# Substitutions in a nanobody against a Ruoffia DUF1934 domain-containing protein

The target was a DUF1934 domain-containing protein from Ruoffia.

Target sequence: MQRKNIYLEVDQKIRYHKQAHKDEWLLETKGELVDLKTFSKISYVDREDIPIEVKWYTQRDAGHLIAEIKQPQYTLTFNPSKQTYTFYMTPQGLWELAVETEKVQFSETETGVKLMIQYQVLINEEPLGDYEFQLHYRN

Starting nanobody, numbered sequentially along the chain: DVQLQESGGGLVQAGGSLRLSCAASGSILSFYIVGWWRQAPGKEREFVARILLYRDKSLADSVKGRFTISIDSAENTLALQMNRLKPEDTAVYYCFAQSPDAYWGQGTQVTVSS

The predicted pose of the binder on its target:
């Protein structure tokens, strides 16, 4: 098992479908990379002190990347070949969130490695917006 | 049939503070997006602040550092704390909630005198 301390840049963007607005959240922090034969995982804490785990691996049968973003309230699973689902815990009950994944892409850059995920989140079959998650890490 | 009701507006001198509240007929925590927009006389309604999935907060550049958006789950209200108010903050402030349909409050007047 290889564990490495890493430097992270995380960029989360949303373009809302029902409003002419967008949001972007940027984070520079430190984290931990775990590389195993079957997956890679990055752990960090976001600006709200929420522990985040980002995991990715190649799906053997399909040959494309699957990613997961896990936090205490829910886990998003990103599979380009099918819509995925998770439950979002609220004080008033559970919501079922659907994730429609356009792309999961892993690439090398001059300064490190980049994971990019393009997706939509749907609630009650209505898209909330177009999302882009980017994670750039280096040793 | 969601009902949103704002309160806390009024007249305040420049440099002062106000706290707006918005109550929902159900629970404010049942909405994916909650926020505040405002409309000054003769202008289009503009974004002030929002909370996405009651976690990720965003504020307009013109109010960053002066305004704070929050949810009081015990009171079942959305709040906007407005500090260091300026005359250009004068507007009708609207509560907004979406899940998945959008709902607007009737608005509360904020007037900042110089």
């Amino acid at each position: 098992m290889q564990r490495k301390n890493i430097y992270l840049e995380v960029d989360q963007k949303i373009r809302y479908h029902k409003q002419a607005h967008k949001d972007e959240w940027l984070l520079e922090t430190k984290g931990e990379l775990v590389d195993l034969k079957t997956f890679s995982k990055i752990s960090y804490v976001d600006r709200e002190d929420i522990p985040i785990e980002v995991k990715w691996y190649t799906q053997r049968d399909a040959g494309h990347l699957i990613a997961e973003i896990k936090q205490p309230q829910y886990t998003l699973t990103f599979n380009p070949s099918k819509q995925t689902y998770t439950f979002y815990m609220t004080p008033q009950g559970l919501w079922e969130l659907a994730v429609e994944t356009e792309k999961v892409q892993f690439s090398e850059t001059e300064t490190g490695v980049k994971l990019m995920i393009q997706y939509q989140v749907l609630i009650n079959e209505e898209p909330l917006g177009d999302y882009e998650f980017q994670l750039h890490y280096r040793n | 049939d969601v009902q949103l009701q704002e309160s806390g507006g009024g007249l305040v001198q420049a440099g002062g503070s106000l706290r707006l509240s918005c109550a929902a007929s159900g629970s404010i925590l049942s909405f994916y997006i909650v926020g505040w927009w405002r409309q000054a006389p003769g202008k289009e309604r503009e974004f002030v602040a929002r909370i996405l999935l009651y976690r990720d907060k965003s504020l307009a550049d013109s109010v960053k550092g002066r305004f704070t958006i929050s949810i009081d789950s015990a009171e079942n209200t959305l709040a906007l704390q407005m500090n260091r108010l300026k005359p250009e903050d004068t507007a009708v402030y609207y509560c907004f909630a979406q899940s998945p349909d959008a709902y607007w409050g009737q608005g509360t007047q904020v007037t900042v005198s110089s």

All structures and binding outcomes here were computed predictions, not measurements.

## Tyr54 to Ala and Ser58 to Lys

With Tyr54 to Ala and Ser58 to Lys, both in CDR2, the binder ended up with far worse predicted binding than the starting design. Tyr54 had rested against the target's Tyr88, Thr90 and Pro91, while Ser58 hydrogen-bonded to the target's Asp23. The variant could not be placed reliably, and the effects of the substitutions could not be separated.

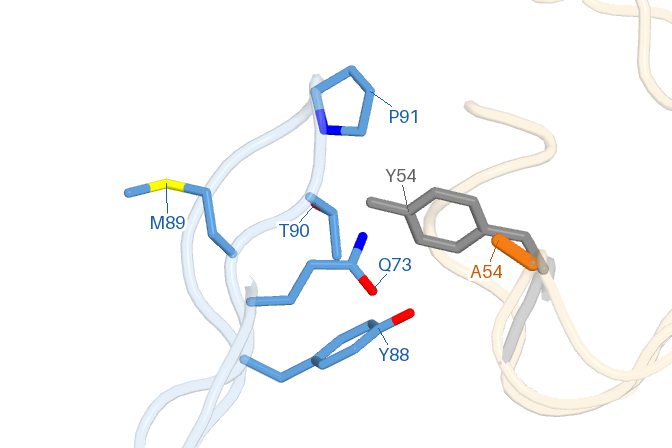
Tyr54 to Ala, laid onto the earlier pose near target Tyr88, Thr90 and Pro91, with the old side chain gray, the new one orange and target residues blue. The close-ups each come from a single predicted structure, whose polar contacts are dashed; the discussion ignores those that don't recur across predictions.

## Tyr32 to Pro

Assessed computationally, Tyr32 to Pro in CDR1 outperformed the starting design and became the running best. Proline gave up the tyrosine's hydrogen bond to the target's Asn124, but kept contact with Trp95 and Ile123 and added Leu128. A compact, rigid ring may have suited this hydrophobic patch. CDR2 also adjusted, with the binder's Leu52 exchanging target Leu128 for Ile14 and Tyr131.

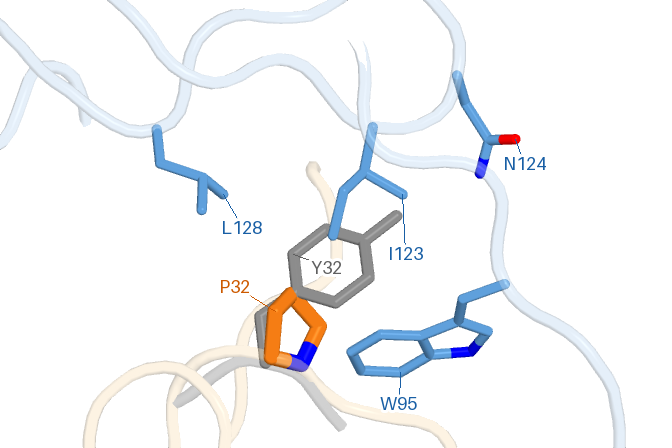
Tyr32 to Pro, with target Trp95, Ile123, Asn124 and Leu128.

## Gln98 to Thr

The Gln98 to Thr substitution in CDR3 compromised predicted affinity and was dropped. Glutamine had lain against the target's Lys18 and hydrogen-bonded to its Gln19. Threonine made no consistent contact, probably because it was too short to reach that loop and offered nothing in compensation.

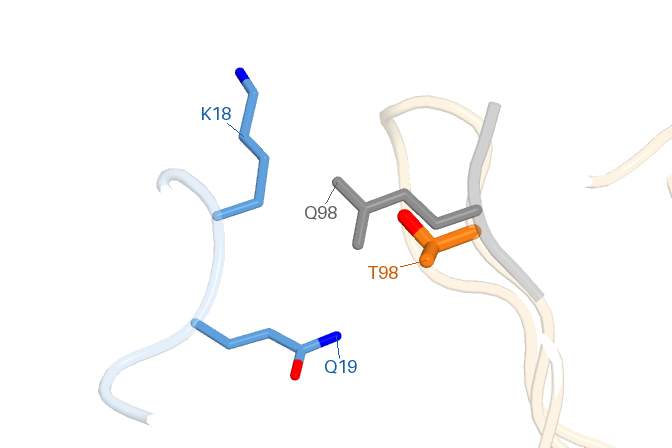
Gln98 to Thr, with target Lys18 and Gln19.

## Arg50 to Lys

When Arg50 to Lys was introduced in CDR2, the modelled complex was weaker, so arginine stayed. It had formed hydrogen bonds to the target's Tyr16, Gln19 and His21 and a salt bridge with Asp23. Lysine kept the salt bridge and the bond to Gln19 but lost those to Tyr16 and His21. Charge alone seemed insufficient, since a single amino group cannot reach as many partners as a broad guanidinium.

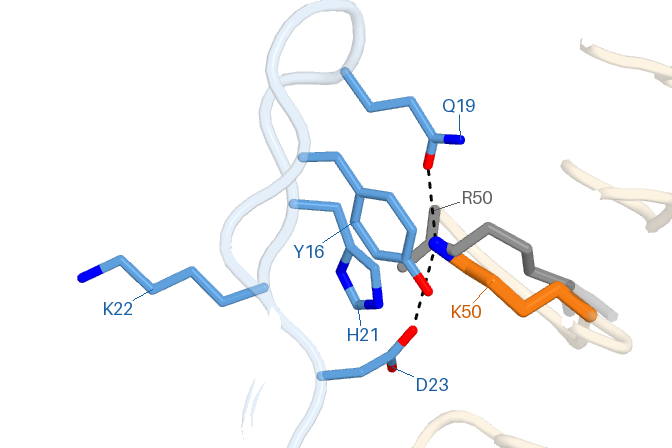
Arg50 to Lys, with target Tyr16, Gln19, His21 and Asp23.

## Pro32 to Tyr and Asp56 to Ser

Per the model, Pro32 to Tyr with Asp56 to Ser probably lowered affinity, and neither was kept. The restored tyrosine touched the same target residues as proline: Trp95, Ile123 and Leu128. In CDR2, Ser56 stayed against the target's Trp25 but lacked aspartate's salt bridge to Arg47. Undoing the earlier proline gain could have been enough to explain the decline, leaving the cost of serine uncertain.

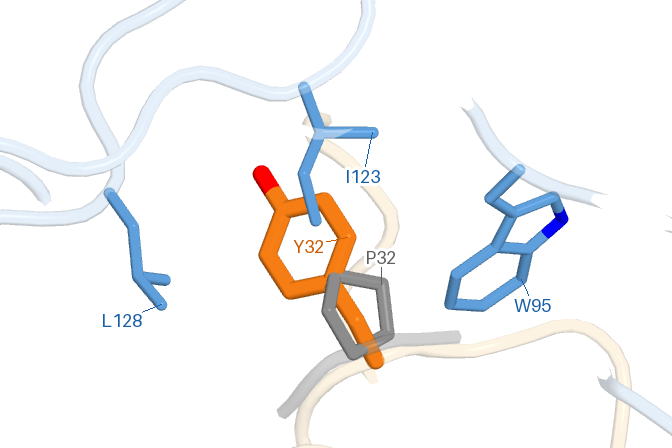
Pro32 to Tyr, with target Trp95, Ile123 and Leu128.

## Leu53 to Trp and Pro100 to Asp

With Leu53 to Trp in CDR2 and Pro100 to Asp in CDR3, predicted binding was essentially unaffected, and the running best stood. Leucine had touched the target's Leu128; tryptophan also reached Tyr88, Leu97 and Ile123 and hydrogen-bonded to Tyr131. Asp100 kept proline's contact with the target's Glu126 and added hydrogen bonds to Asn124 and, through the backbone, Lys18. Meanwhile the binder's Gln98 lost its bond to target Gln19. The extra contacts brought no net gain, though one substitution might have masked the other.

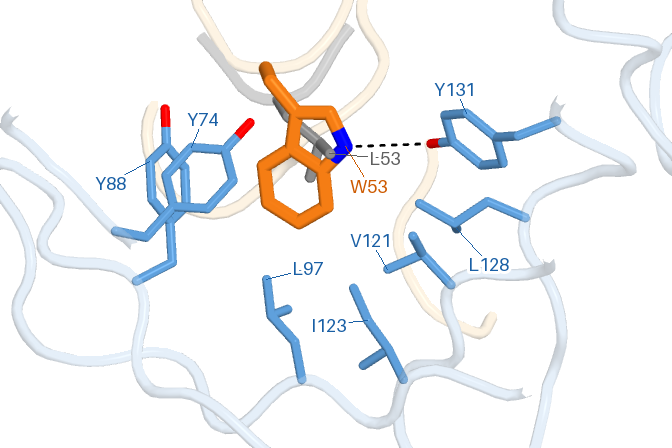
Leu53 to Trp, with target Tyr88, Leu97, Ile123, Leu128 and Tyr131.

## Pro32 to Ala and Tyr54 to Ser

As for Pro32 to Ala with Tyr54 to Ser, the binder ended up binding far worse in the prediction, and the pair was discarded. Ala32 retained the target's Leu128 but lost Trp95 and Ile123. Ser54 hydrogen-bonded to the target's Tyr88, where tyrosine had covered Tyr88, Thr90 and Trp95. Both substitutions withdrew nonpolar surface from around Trp95, and either could have been responsible.

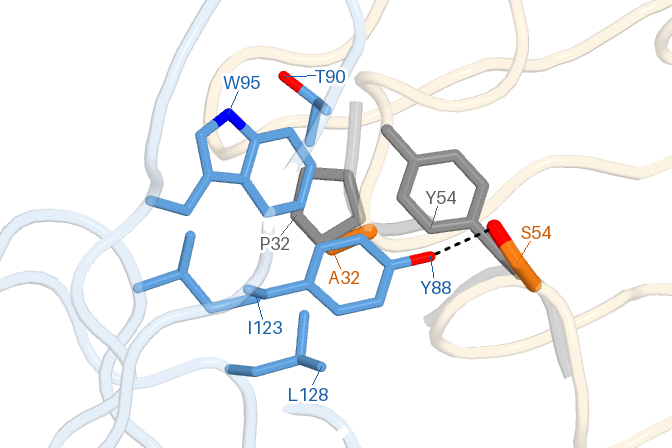
Pro32 to Ala and Tyr54 to Ser, with target Tyr88, Thr90, Trp95, Ile123 and Leu128.

## Phe31 to Tyr

In the calculations, Phe31 to Tyr in CDR1 performed like the running best and was not adopted. Either ring only grazed the target's Trp95, so the added hydroxyl apparently had little to influence. Elsewhere, the binder's Arg55 and Asp56 lost their salt bridges to target Asp46 and Arg47, while Arg55 gained a hydrogen bond to Gln73, with no evident net effect.

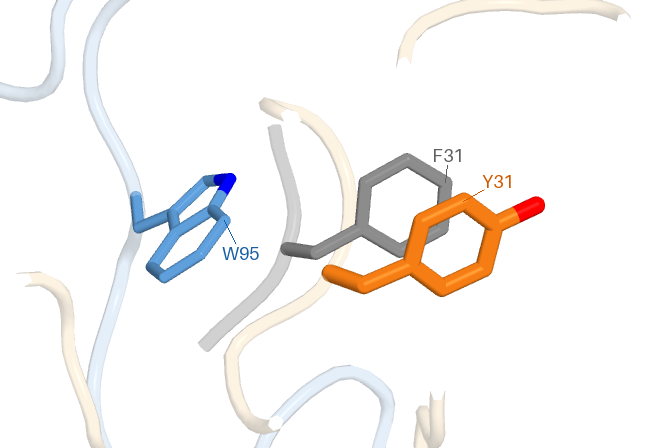
Phe31 to Tyr, with target Trp95.

## Leu53 to Pro

The Leu53 to Pro substitution severely compromised predicted affinity and was rejected. Leucine had lain against the target's Leu128, whereas the proline variant had no dependable docking position. Proline has less reach, lacks an amide hydrogen and restricts the backbone, any of which might have disturbed CDR2.

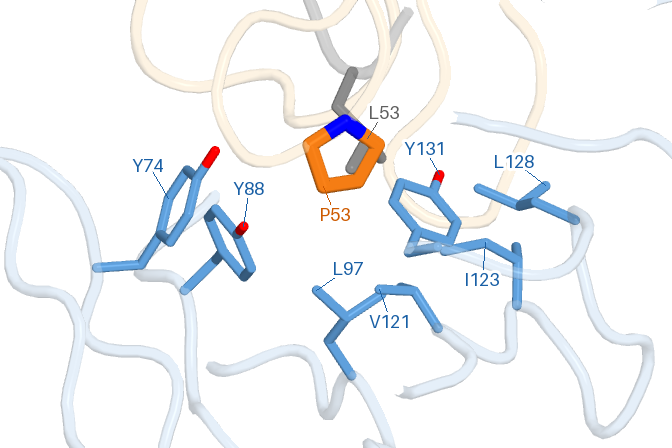
Leu53 to Pro, with target Tyr88, Ile123, Leu128 and Tyr131.

## Arg50 to Tyr

When Arg50 to Tyr was introduced, the predicted complex was far weaker, and arginine again stayed. The model found no convincing arrangement for this variant. A neutral ring could not form the salt bridge with the target's Asp23 and was unlikely to reproduce the bonds to Tyr16, Gln19 and His21. Together with the milder loss for lysine, this suggested that both charge and hydrogen-bonding geometry mattered.

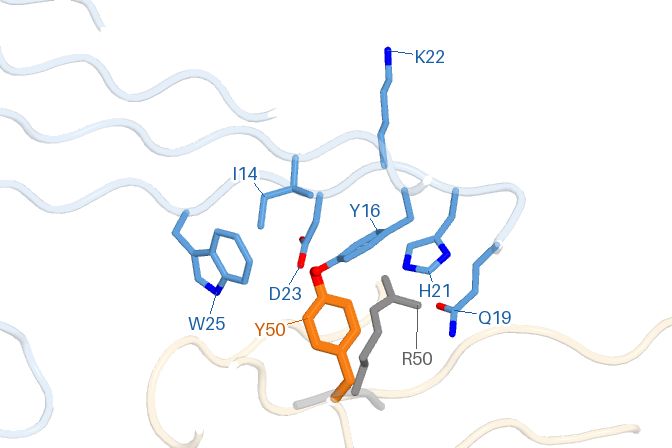
Arg50 to Tyr, with target Tyr16, Gln19, His21 and Asp23.

## Gln98 to Asp

Per the model, Gln98 to Asp probably boosted affinity, and this variant became the running best. Aspartate only brushed the target's Lys18 and Gln19, giving up glutamine's hydrogen bond, while the backbone of the binder's Pro100 gained a bond to Lys18. Its own contacts hardly explained the gain. Attraction between its negative charge and Lys18 was a plausible reason, and would account for the contrast with the similarly short but neutral threonine.

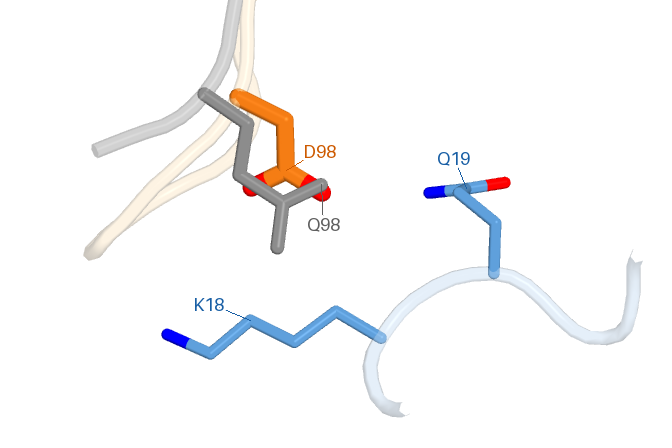
Gln98 to Asp, with target Lys18 and Gln19.

## Ser99 to Met

With Ser99 to Met in CDR3, computed binding was about unchanged, so serine remained. Serine had skimmed the target's Glu126 and Leu128, while methionine settled against both and reached Ile123 and Pro127. However, the binder's Pro32 and Leu53 lost contact with Leu128 as its Ile33 and Leu52 gained it. Methionine seemed to redistribute the packing more than strengthen it.

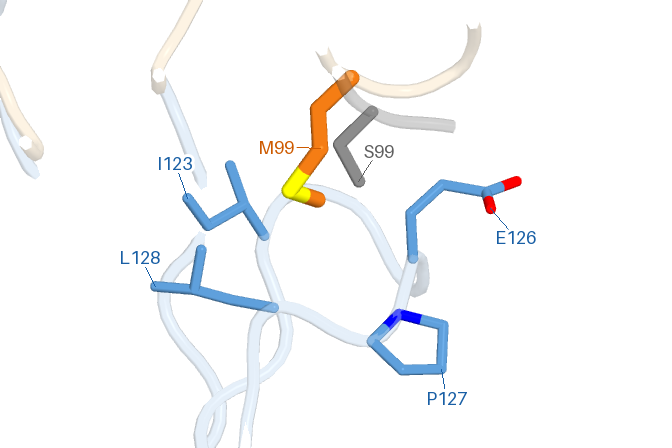
Ser99 to Met, with target Ile123, Glu126, Pro127 and Leu128.

## Leu53 to Ser

As for Leu53 to Ser, the binder ended up with far worse predicted binding, and leucine was retained. In the running best, Leu53 lay against the target's Trp95 and Leu128 and made a backbone hydrogen bond to Tyr88. Serine kept only a faint contact with Tyr88. A small polar group probably left this hydrophobic site unfilled, in keeping with the tolerance of the tryptophan-containing variant.

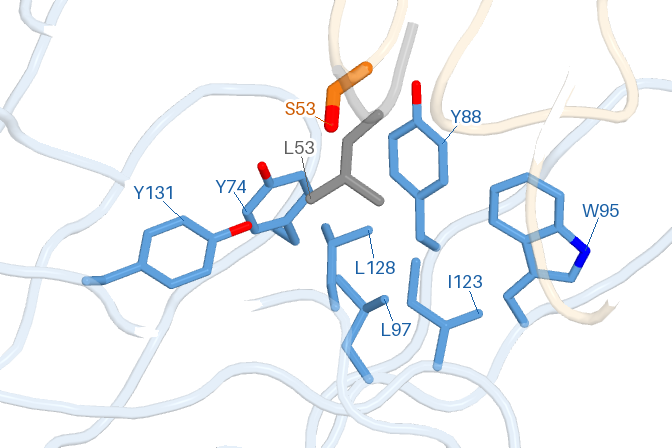
Leu53 to Ser, with target Tyr88, Trp95 and Leu128.

## Tyr54 to Thr

Assessed in the model, Tyr54 to Thr fell far short of the running best and was set aside. Tyrosine had spanned the target's Tyr88, Thr90, Pro91 and Trp95, and with threonine no trustworthy complex emerged. Made alone, this substitution implicated position 54 directly. As the alanine and serine variants had hinted, a small side chain probably could not cover this largely nonpolar surface.

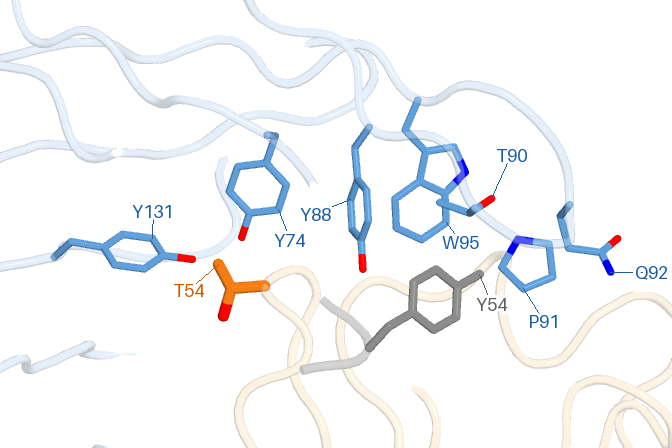
Tyr54 to Thr, laid onto the earlier pose near target Tyr88, Thr90, Pro91 and Trp95.

## Tyr54 to Leu and Phe96 to Tyr

Tyr54 to Leu, combined with Phe96 to Tyr in CDR3, boosted predicted affinity, and the pair became the running best. Leu54 kept the target's Thr90 and Trp95 while relinquishing Tyr88 and Pro91, suggesting that nonpolar bulk could serve without an aromatic ring. Tyr96 preserved phenylalanine's contact with the target's Gln19 and added a hydrogen bond to it. The binder's Asp98 also formed a salt bridge with target Lys18. Neither substitution was tested alone, so the gain belonged to the pair.

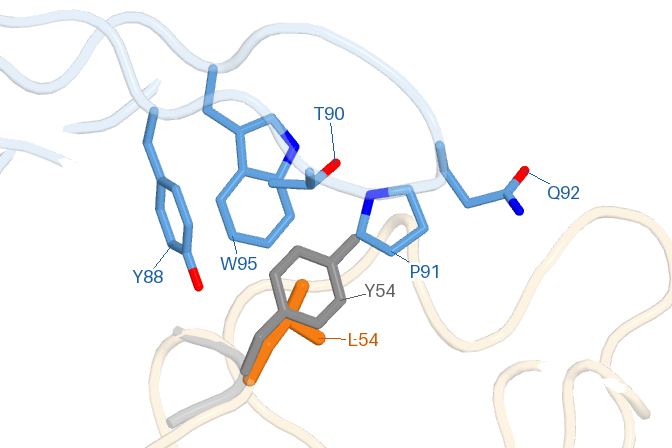
Tyr54 to Leu, with target Tyr88, Thr90, Pro91 and Trp95.

## Leu29 to Arg

When Leu29 to Arg was introduced in CDR1, the modelled complex was weaker, and leucine stayed. It had rested on the target's Pro91 and Gln92, whereas arginine touched only Pro91 and found no charged partner. The binder's Leu52 also lost target Ile14 and Tyr131, moving to Leu128. A long, charged side chain seemed a poorer match for this uncharged turn.

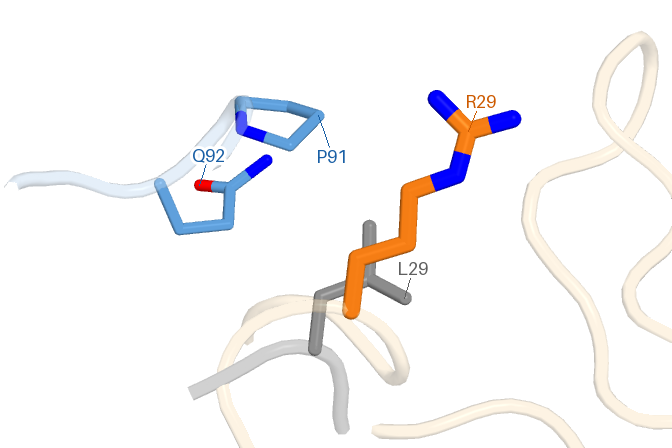
Leu29 to Arg, with target Pro91 and Gln92.

## The best design and what the target favored

The best design carried Tyr32 to Pro, Tyr54 to Leu, Phe96 to Tyr and Gln98 to Asp. Its interface was modelled with confidence, and its predicted binding was far better than that of the starting nanobody.

Its sequence: DVQLQESGGGLVQAGGSLRLSCAASGSILSFPIVGWWRQAPGKEREFVARILLLRDKSLADSVKGRFTISIDSAENTLALQMNRLKPEDTAVYYCYADSPDAYWGQGTQVTVSS

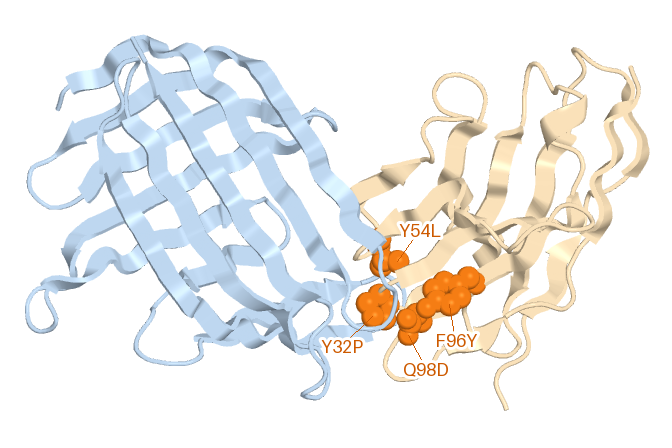
The whole final complex, with the target pale blue, the binder pale orange and the side chains that differ from the start as orange spheres.

The predictions favored nonpolar coverage of the target's surface around Thr90, Trp95, Ile123 and Leu128. On the binder, that meant proline at 32 and substantial hydrophobic side chains at 53 and 54: leucine at 53, and tyrosine or, alongside Tyr96, leucine at 54. Leucine was also preferred to arginine at 29, beside the target's Pro91 and Gln92.

At the target's polar stretch from Tyr16 to Asp23, the predictions favored specific partners from the binder: Arg50 for Asp23 and the nearby hydrogen-bonding groups, Asp98 for Lys18 and, with the support of only a paired substitution, Tyr96 for Gln19. The binder's Trp37 and Phe47 against target His21, Leu52 against Ile14 and Tyr131, and Arg55 against Asp46 also contributed contacts but were never varied.

The predictions argued against small side chains at binder position 54, serine or proline at 53, lysine or tyrosine at 50, and threonine at 98. Added contacts, as with Met99 or the Trp53 and Asp100 pair, were not in themselves enough to improve predicted binding.